Our target was methylmalonyl-CoA epimerase from Bacteria candidate phyla.

Target sequence: MIKKFNHISIAVSNLEKSKKVFEEIFNKKCDMEVDVPDQKVKVAMFDIGGVLFEIIQPTDMESSIAQFVDNRGNALHHIAVSVDDIQKTIEEFIAKGYRMIDQKPRMGAEGHPIAFMHPKSSDGILIEFVEEKEEKKNE

Starting minibinder sequence: AQELYDAAERVNSRIVRAGRRQGLSDAEIQRRAIEEIYGMFQAYLREHPGLSDAERERIRDEVANRVELNNMFAFGDKADAAAVQEVMNR

Co-folded model of the target and the binder:
Amino acid sequence: MIKKFNHISIAVSNLEKSKKVFEEIFNKKCDMEVDVPDQKVKVAMFDIGGVLFEIIQPTDMESSIAQFVDNRGNALHHIAVSVDDIQKTIEEFIAKGYRMIDQKPRMGAEGHPIAFMHPKSSDGILIEFVEEKEEKKNE
Amino acid sequence: AQELYDAAERVNSRIVRAGRRQGLSDAEIQRRAIEEIYGMFQAYLREHPGLSDAERERIRDEVANRVELNNMFAFGDKADAAAVQEVMNR
């Protein structure tokens, strides 16, 4: 079901500035930068111990991420965890009375199916579920 | 239904920005946004009369949840989830 943390994401107003700040804090260059037009963001990523630290900047002022940054400034946006089966995960949470923002999986920026849980169900924290199938499960 | 959800996000953002420029209260901005989005949702249902009751319920829930998320982003503690549910369940 839930297997591991996939990433932590902060939303910022200026990606290049924040990238330099975290390059100094982590004492390394970012591992990847990508534009994701479908999600209306630019992204910089640091691989920290096998978990990605994402810095996202909105590229469209009409997006929900832009509203977040306008209201909160630079802040933690969401955490993400990996699951084996996103459709089953959504169905099981809904059956238990959790509210899911995504009623069906959608494709995430990296080509994996995703769904967000409604923060009312997770104590105000936005959680993303990312489908990643592990190929080598023992036993 | 993704086109409805995307359009609703854009409309919500425009109403929030315009309302803040006009000096409207957070409550009034949220009320204007949900009323407009409810109209969009109703129009979508009229344009898709072949949807089952279950499909209509799923779409309504997703619209409501997305509006609540957008309001949490824009207004924090002032987001009014009950008002969204009240309008979407009319």

All structures and binding outcomes here were estimated by computation, and none was measured.

We began with E86->A, in the binder's fourth helix, where the glutamate had no lasting contact with the target. The variant was neither a better nor a poorer predicted binder. The alanine made no steady contact either, and although a few contacts from the third helix dropped out, this side chain seemed to matter little. We kept the starting design as the parent sequence.

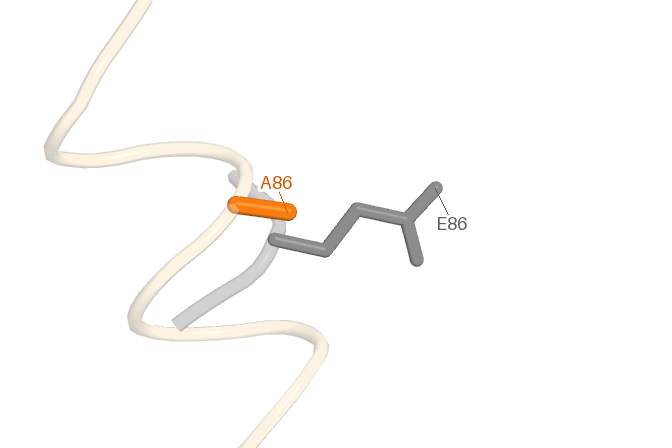
Close-up of E86->A, with the old side chain in gray and the new one in orange; target residues, blue in these close-ups, are too distant to be drawn here. Only one of the repeated predictions is pictured each time, with dashes for its possible hydrogen bonds; the text follows the consensus of the predictions, so the two can differ.

Next came R58->N, in the third helix. The arginine had rested against the target's Q103 and K104, with its positive charge close to that of the lysine. Predicted binding stayed about level, and the substitution was dropped. The shorter asparagine only grazed Q103, so perhaps relief from charge repulsion offset the lost packing.

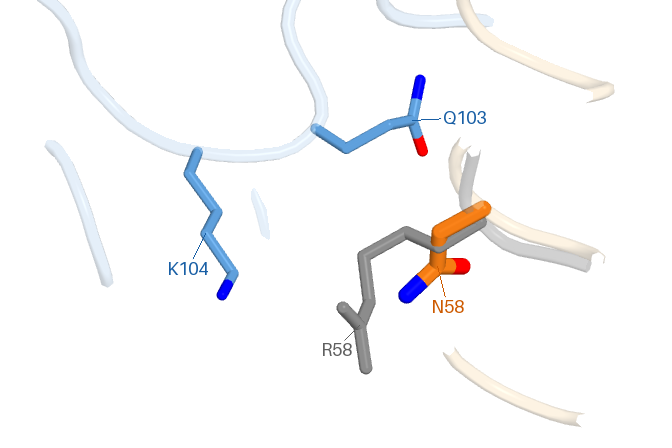
Close-up of R58->N with the target's Q103 and K104.

One turn along that helix was E62->K. The binder's glutamate had packed against the target's Q103 and hydrogen-bonded to its backbone, while lying near the negative D102. This variant was a poorer predicted binder, and we discarded it. The complex could not be modelled with confidence. Lysine might have seemed a natural partner for D102, but it cannot accept a hydrogen bond as glutamate does, and that bond may have mattered more.

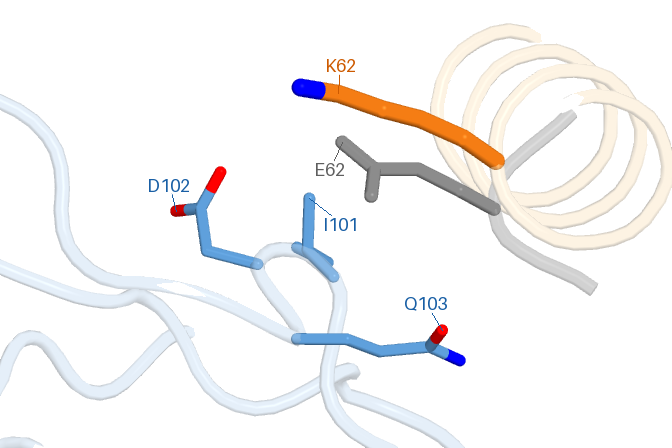
Close-up of E62->K with the target's I101, D102 and Q103.

With A81->L we returned to the fourth helix, where the alanine had just brushed the target's K120. The result was a better predicted binder, which became the parent sequence. Leucine lightly touched both H118 and K120 on the target. Such faint contacts explained little, though a larger nonpolar side chain may have sat more comfortably beside the lysine's hydrocarbon stem.

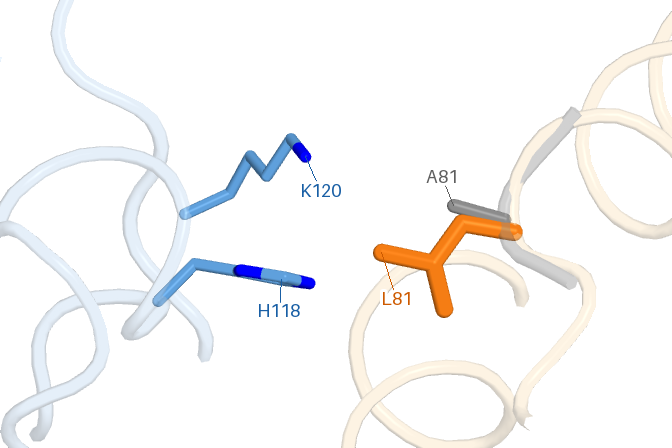
Close-up of A81->L with the target's H118 and K120.

The substitution E68->M replaced a third-helix glutamate that formed a salt bridge with the target's R99 and both packed against and hydrogen-bonded to H118. It gave a far poorer predicted binder and was set aside. No reliable bound arrangement emerged. Methionine has a similar reach but no charge and little capacity for hydrogen bonding, which suggested that this site depended on the carboxylate.

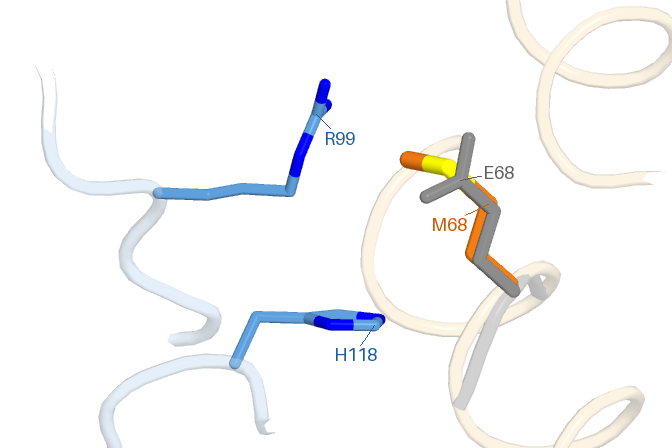
Close-up of E68->M with the target's R99 and H118.

In the first helix, R20->K exchanged an arginine that only skimmed the target's N71. The variant was a comparable predicted binder, so the parent sequence stood. Lysine kept the positive charge and the same glancing contact, leaving the target with little difference to sense.

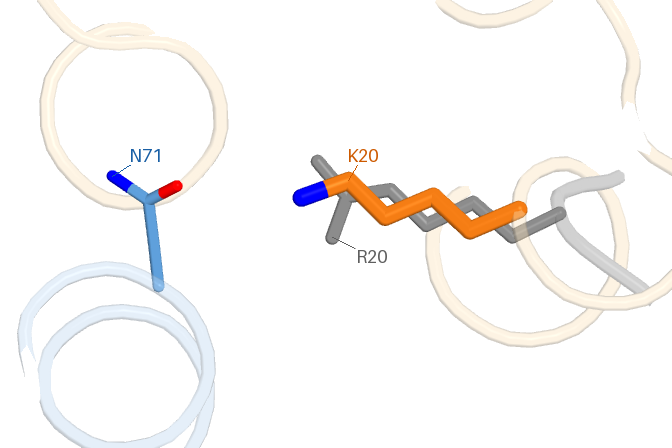
Close-up of R20->K with the target's N71.

We then looked at R31->Q, in the second helix, where the arginine had no persistent partner on the target. Again the prediction hardly moved, and we retained the arginine. Glutamine also stayed clear of the interface. Some third-helix contacts with the target's I101, Q103 and K104 disappeared, at no evident cost.

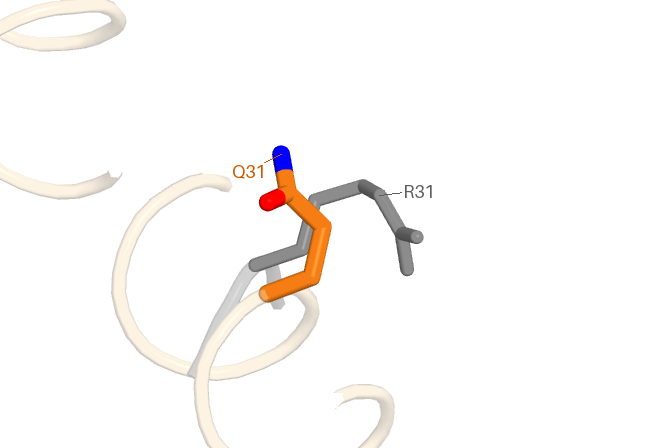
Close-up of R31->Q, with no target residue near enough to be drawn.

Back in the third helix was F73->L. The phenylalanine had nestled among the target's S64, F68, H77 and L126, with its backbone hydrogen-bonded to N71. Here we obtained a much poorer predicted binder, which went no further. The model could not place it confidently on the target. Leucine is hydrophobic too, but it is smaller and lacks a flat aromatic face, so it probably could not fill the space among those residues.

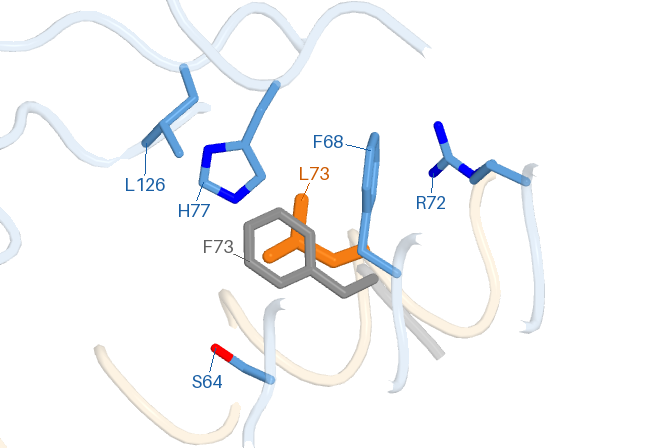
Close-up of F73->L with the target's S64, F68, R72, H77 and L126.

The substitution I59->V trimmed a third-helix residue that made no steady contact with the target. As a predicted binder, the variant was on a par with the parent sequence, which we kept. Valine did not engage the target either. Elsewhere, the binder's R17 lost a salt bridge to the target's D70 and its R58 came away from K104, apparently without consequence.

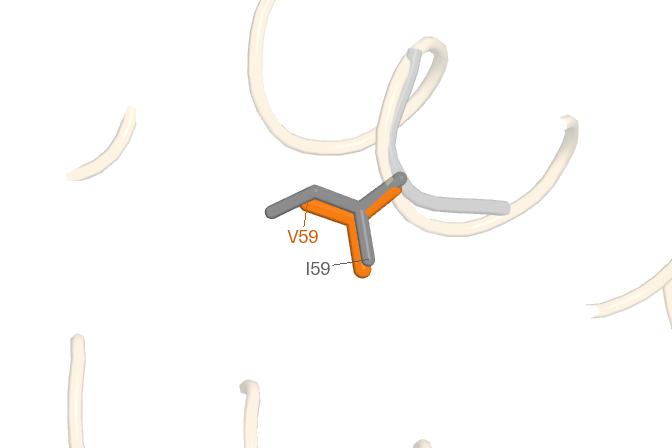
Close-up of I59->V, with no target residue near enough to be drawn.

Then came M72->F, also in the third helix. The methionine had lain against the target's P119, while its backbone hydrogen-bonded to the target's R72. This was a far poorer predicted binder, and methionine stayed. With no trustworthy model of the complex, we could only infer the cause: a flexible chain can mould itself around a proline, whereas a rigid ring may have been too bulky.

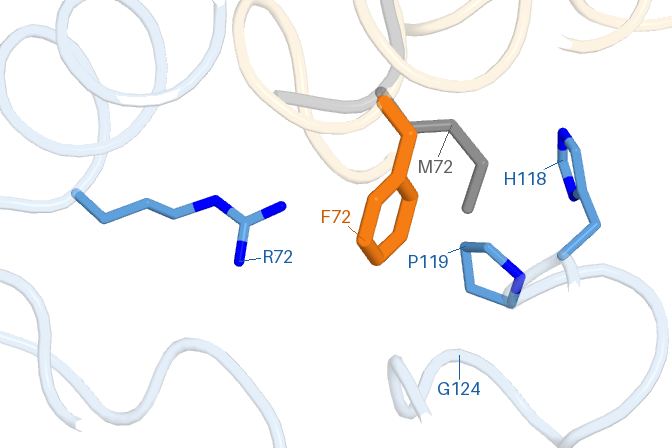
Close-up of M72->F with the target's R72, H118, P119 and G124.

Nearby, N70->W replaced an asparagine that made only marginal contact with the target's S64 and Q67. The variant was a far better predicted binder and took over as the parent sequence, carrying L81 with it. Tryptophan packed against S64. In addition, the binder's R66 gained packing and a backbone hydrogen bond at the target's I101, and its L69 reached the target's L126, while the first helix gave up contacts with Q67 and D70. The broad ring may have filled unused space and helped seat the third helix more snugly.

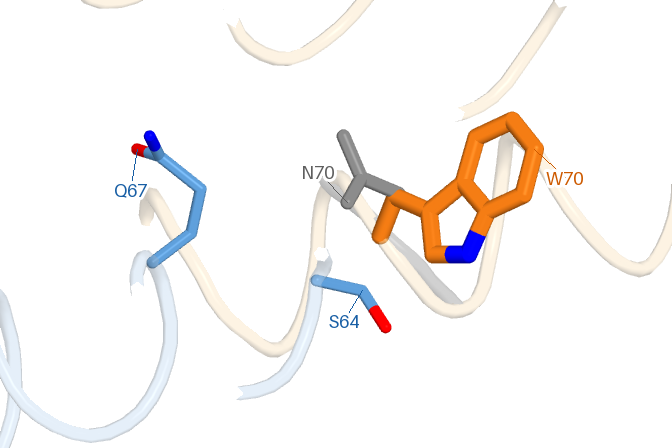
Close-up of N70->W with the target's S64 and Q67.

On this background we revisited an earlier position with R58->Q. The arginine still lay against the target's Q103 and K104, close to the lysine's like charge. Glutamine made for a poorer predicted binder and was rejected. It kept the packing on K104 but lost Q103. Asparagine had also shed packing, without penalty, in an earlier parent sequence, so the contacts alone did not explain the difference. Removing the positive charge had helped in neither case.

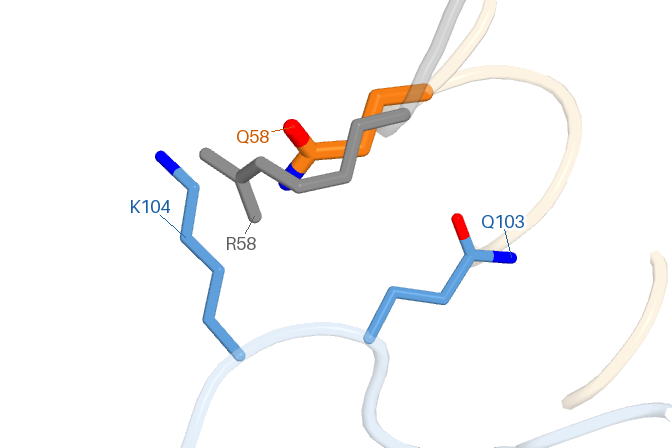
Close-up of R58->Q with the target's Q103 and K104.

The substitution L69->F enlarged a third-helix leucine that sat against the target's I101, P119 and L126. What resulted was a much poorer predicted binder, so leucine remained. Phenylalanine touched those same residues, but the binder's N65 lost its packing on I101, and its R17 regained the salt bridge to D70. The ring may have crowded a hydrophobic patch that leucine already fitted, a reminder that having the same neighbours does not guarantee the same fit.

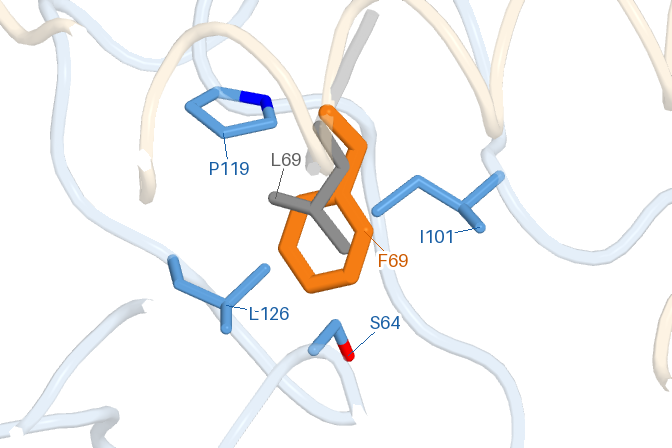
Close-up of L69->F with the target's S64, I101, P119 and L126.

In the first helix, S13->A removed the hydroxyl from a serine that packed on the target's E62 and hydrogen-bonded to its backbone. The variant was an essentially equal predicted binder and was not carried forward. Alanine lost the hydrogen bond but packed against the target's E62 and Q67, while the binder's R14 stopped packing on that glutamate. A small side chain seemed sufficient here, with or without the bond.

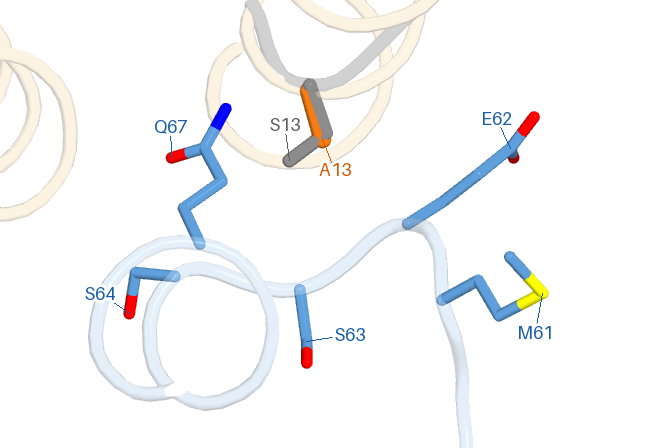
Close-up of S13->A with the target's M61, E62, S63, S64 and Q67.

Next was L81->D, at the fourth-helix leucine, which by now packed against the target's K120. Aspartate yielded a poorer predicted binder, and we kept leucine. Yet it stayed against K120 and added a salt bridge to it, and the binder's E62 gained a hydrogen bond to the backbone of the target's K104. An exposed salt bridge often earns little in competition with water, and aspartate is less favorable in a helix. Either could help explain why leucine did better.

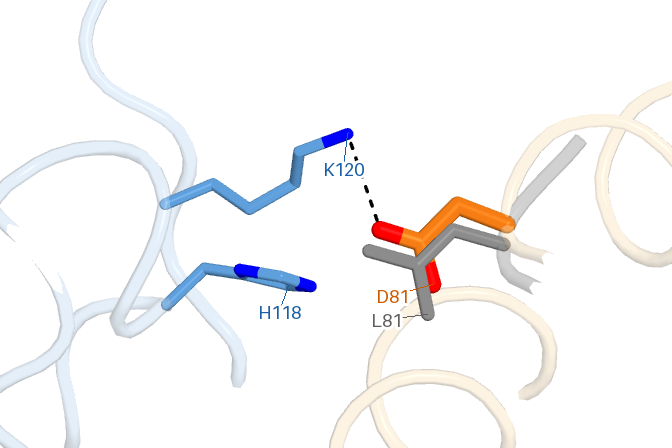
Close-up of L81->D with the target's H118 and K120.

With R17->S we shortened a first-helix arginine that, in this parent sequence, only brushed the target's M61 and Q67. The variant came out as a similar predicted binder, leaving the parent sequence in place. Serine packed on the target's E62 and hydrogen-bonded to Q67. The binder's S13 also bonded to Q67 through its backbone, and its R21 formed a salt bridge with the target's E62, but its E9 lost much of its hold on S63 and S64. These gains and losses may have cancelled.

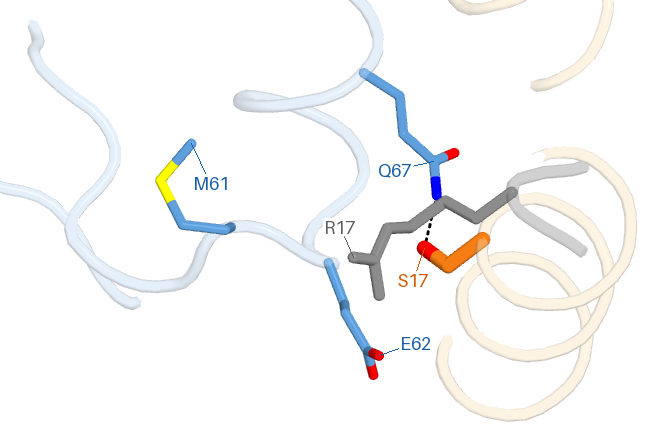
Close-up of R17->S with the target's M61, E62 and Q67.

Beside it, V16->A reduced a valine that leaned on the target's Q67. Predicted binding was about unchanged, and valine was retained. Alanine scarcely reached Q67, while the binder's R17 recovered its salt bridge with the target's D70. The valine's packing was probably either minor or readily compensated.

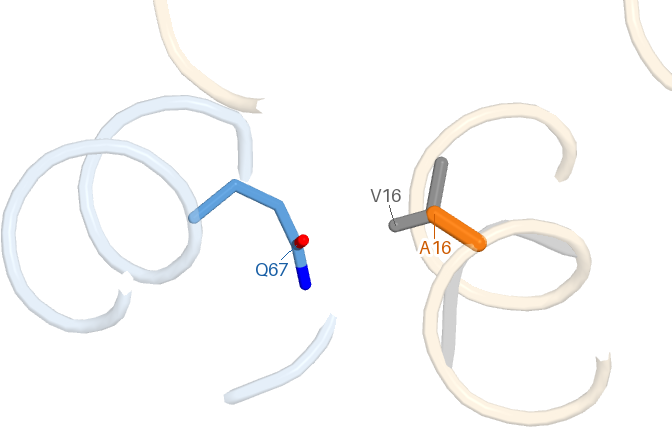
Close-up of V16->A with the target's Q67.

The best design overall therefore carried A81->L and N70->W. It was a far better predicted binder than the starting design, with a confidently modelled interface.

Final minibinder sequence: AQELYDAAERVNSRIVRAGRRQGLSDAEIQRRAIEEIYGMFQAYLREHPGLSDAERERIRDEVANRVELWNMFAFGDKADLAAVQEVMNR

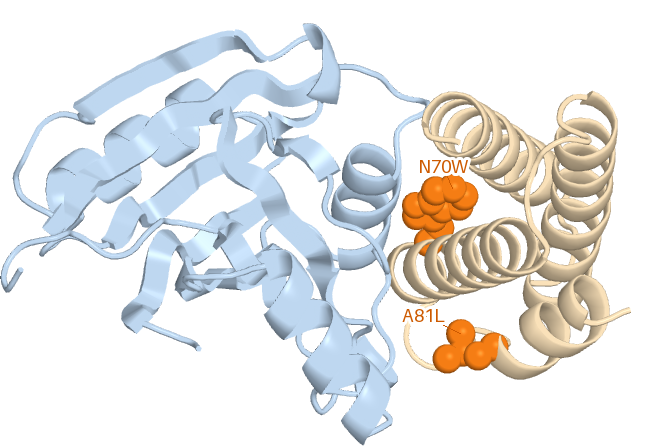
The whole final complex, with the target in pale blue, the binder in pale orange and the side chains that differ from the start as orange spheres.

So what did this target want? The predictions favored an interface carried by the binder's third helix, with closely fitted hydrophobic side chains: leucine at 69 against the target's I101, P119 and L126, flexible methionine at 72 against P119, and aromatic phenylalanine at 73 among S64, F68, H77 and L126. They also favored a large tryptophan at binder position 70, beside the target's S64, and a nonpolar leucine at 81, beside K120.

Among polar residues, they favored glutamate at binder position 68, facing the target's R99 and H118, and at 62, facing Q103. The binder's N65 and R66 made hydrogen bonds along the target's R99 to I101 stretch, and its E9 bonded to S64, but these were never varied. The first helix tolerated the substitutions tried at 13, 16, 17 and 20, as did the noncontacting positions 31, 59 and 86.

The predictions argued most strongly against putting phenylalanine at binder position 69 or 72, shrinking 73 to leucine, or trading the carboxylate at 68 for methionine. They also disfavored glutamine at 58, lysine at 62 and aspartate at 81, so removing a like charge or adding an opposite one was no assurance of better predicted binding.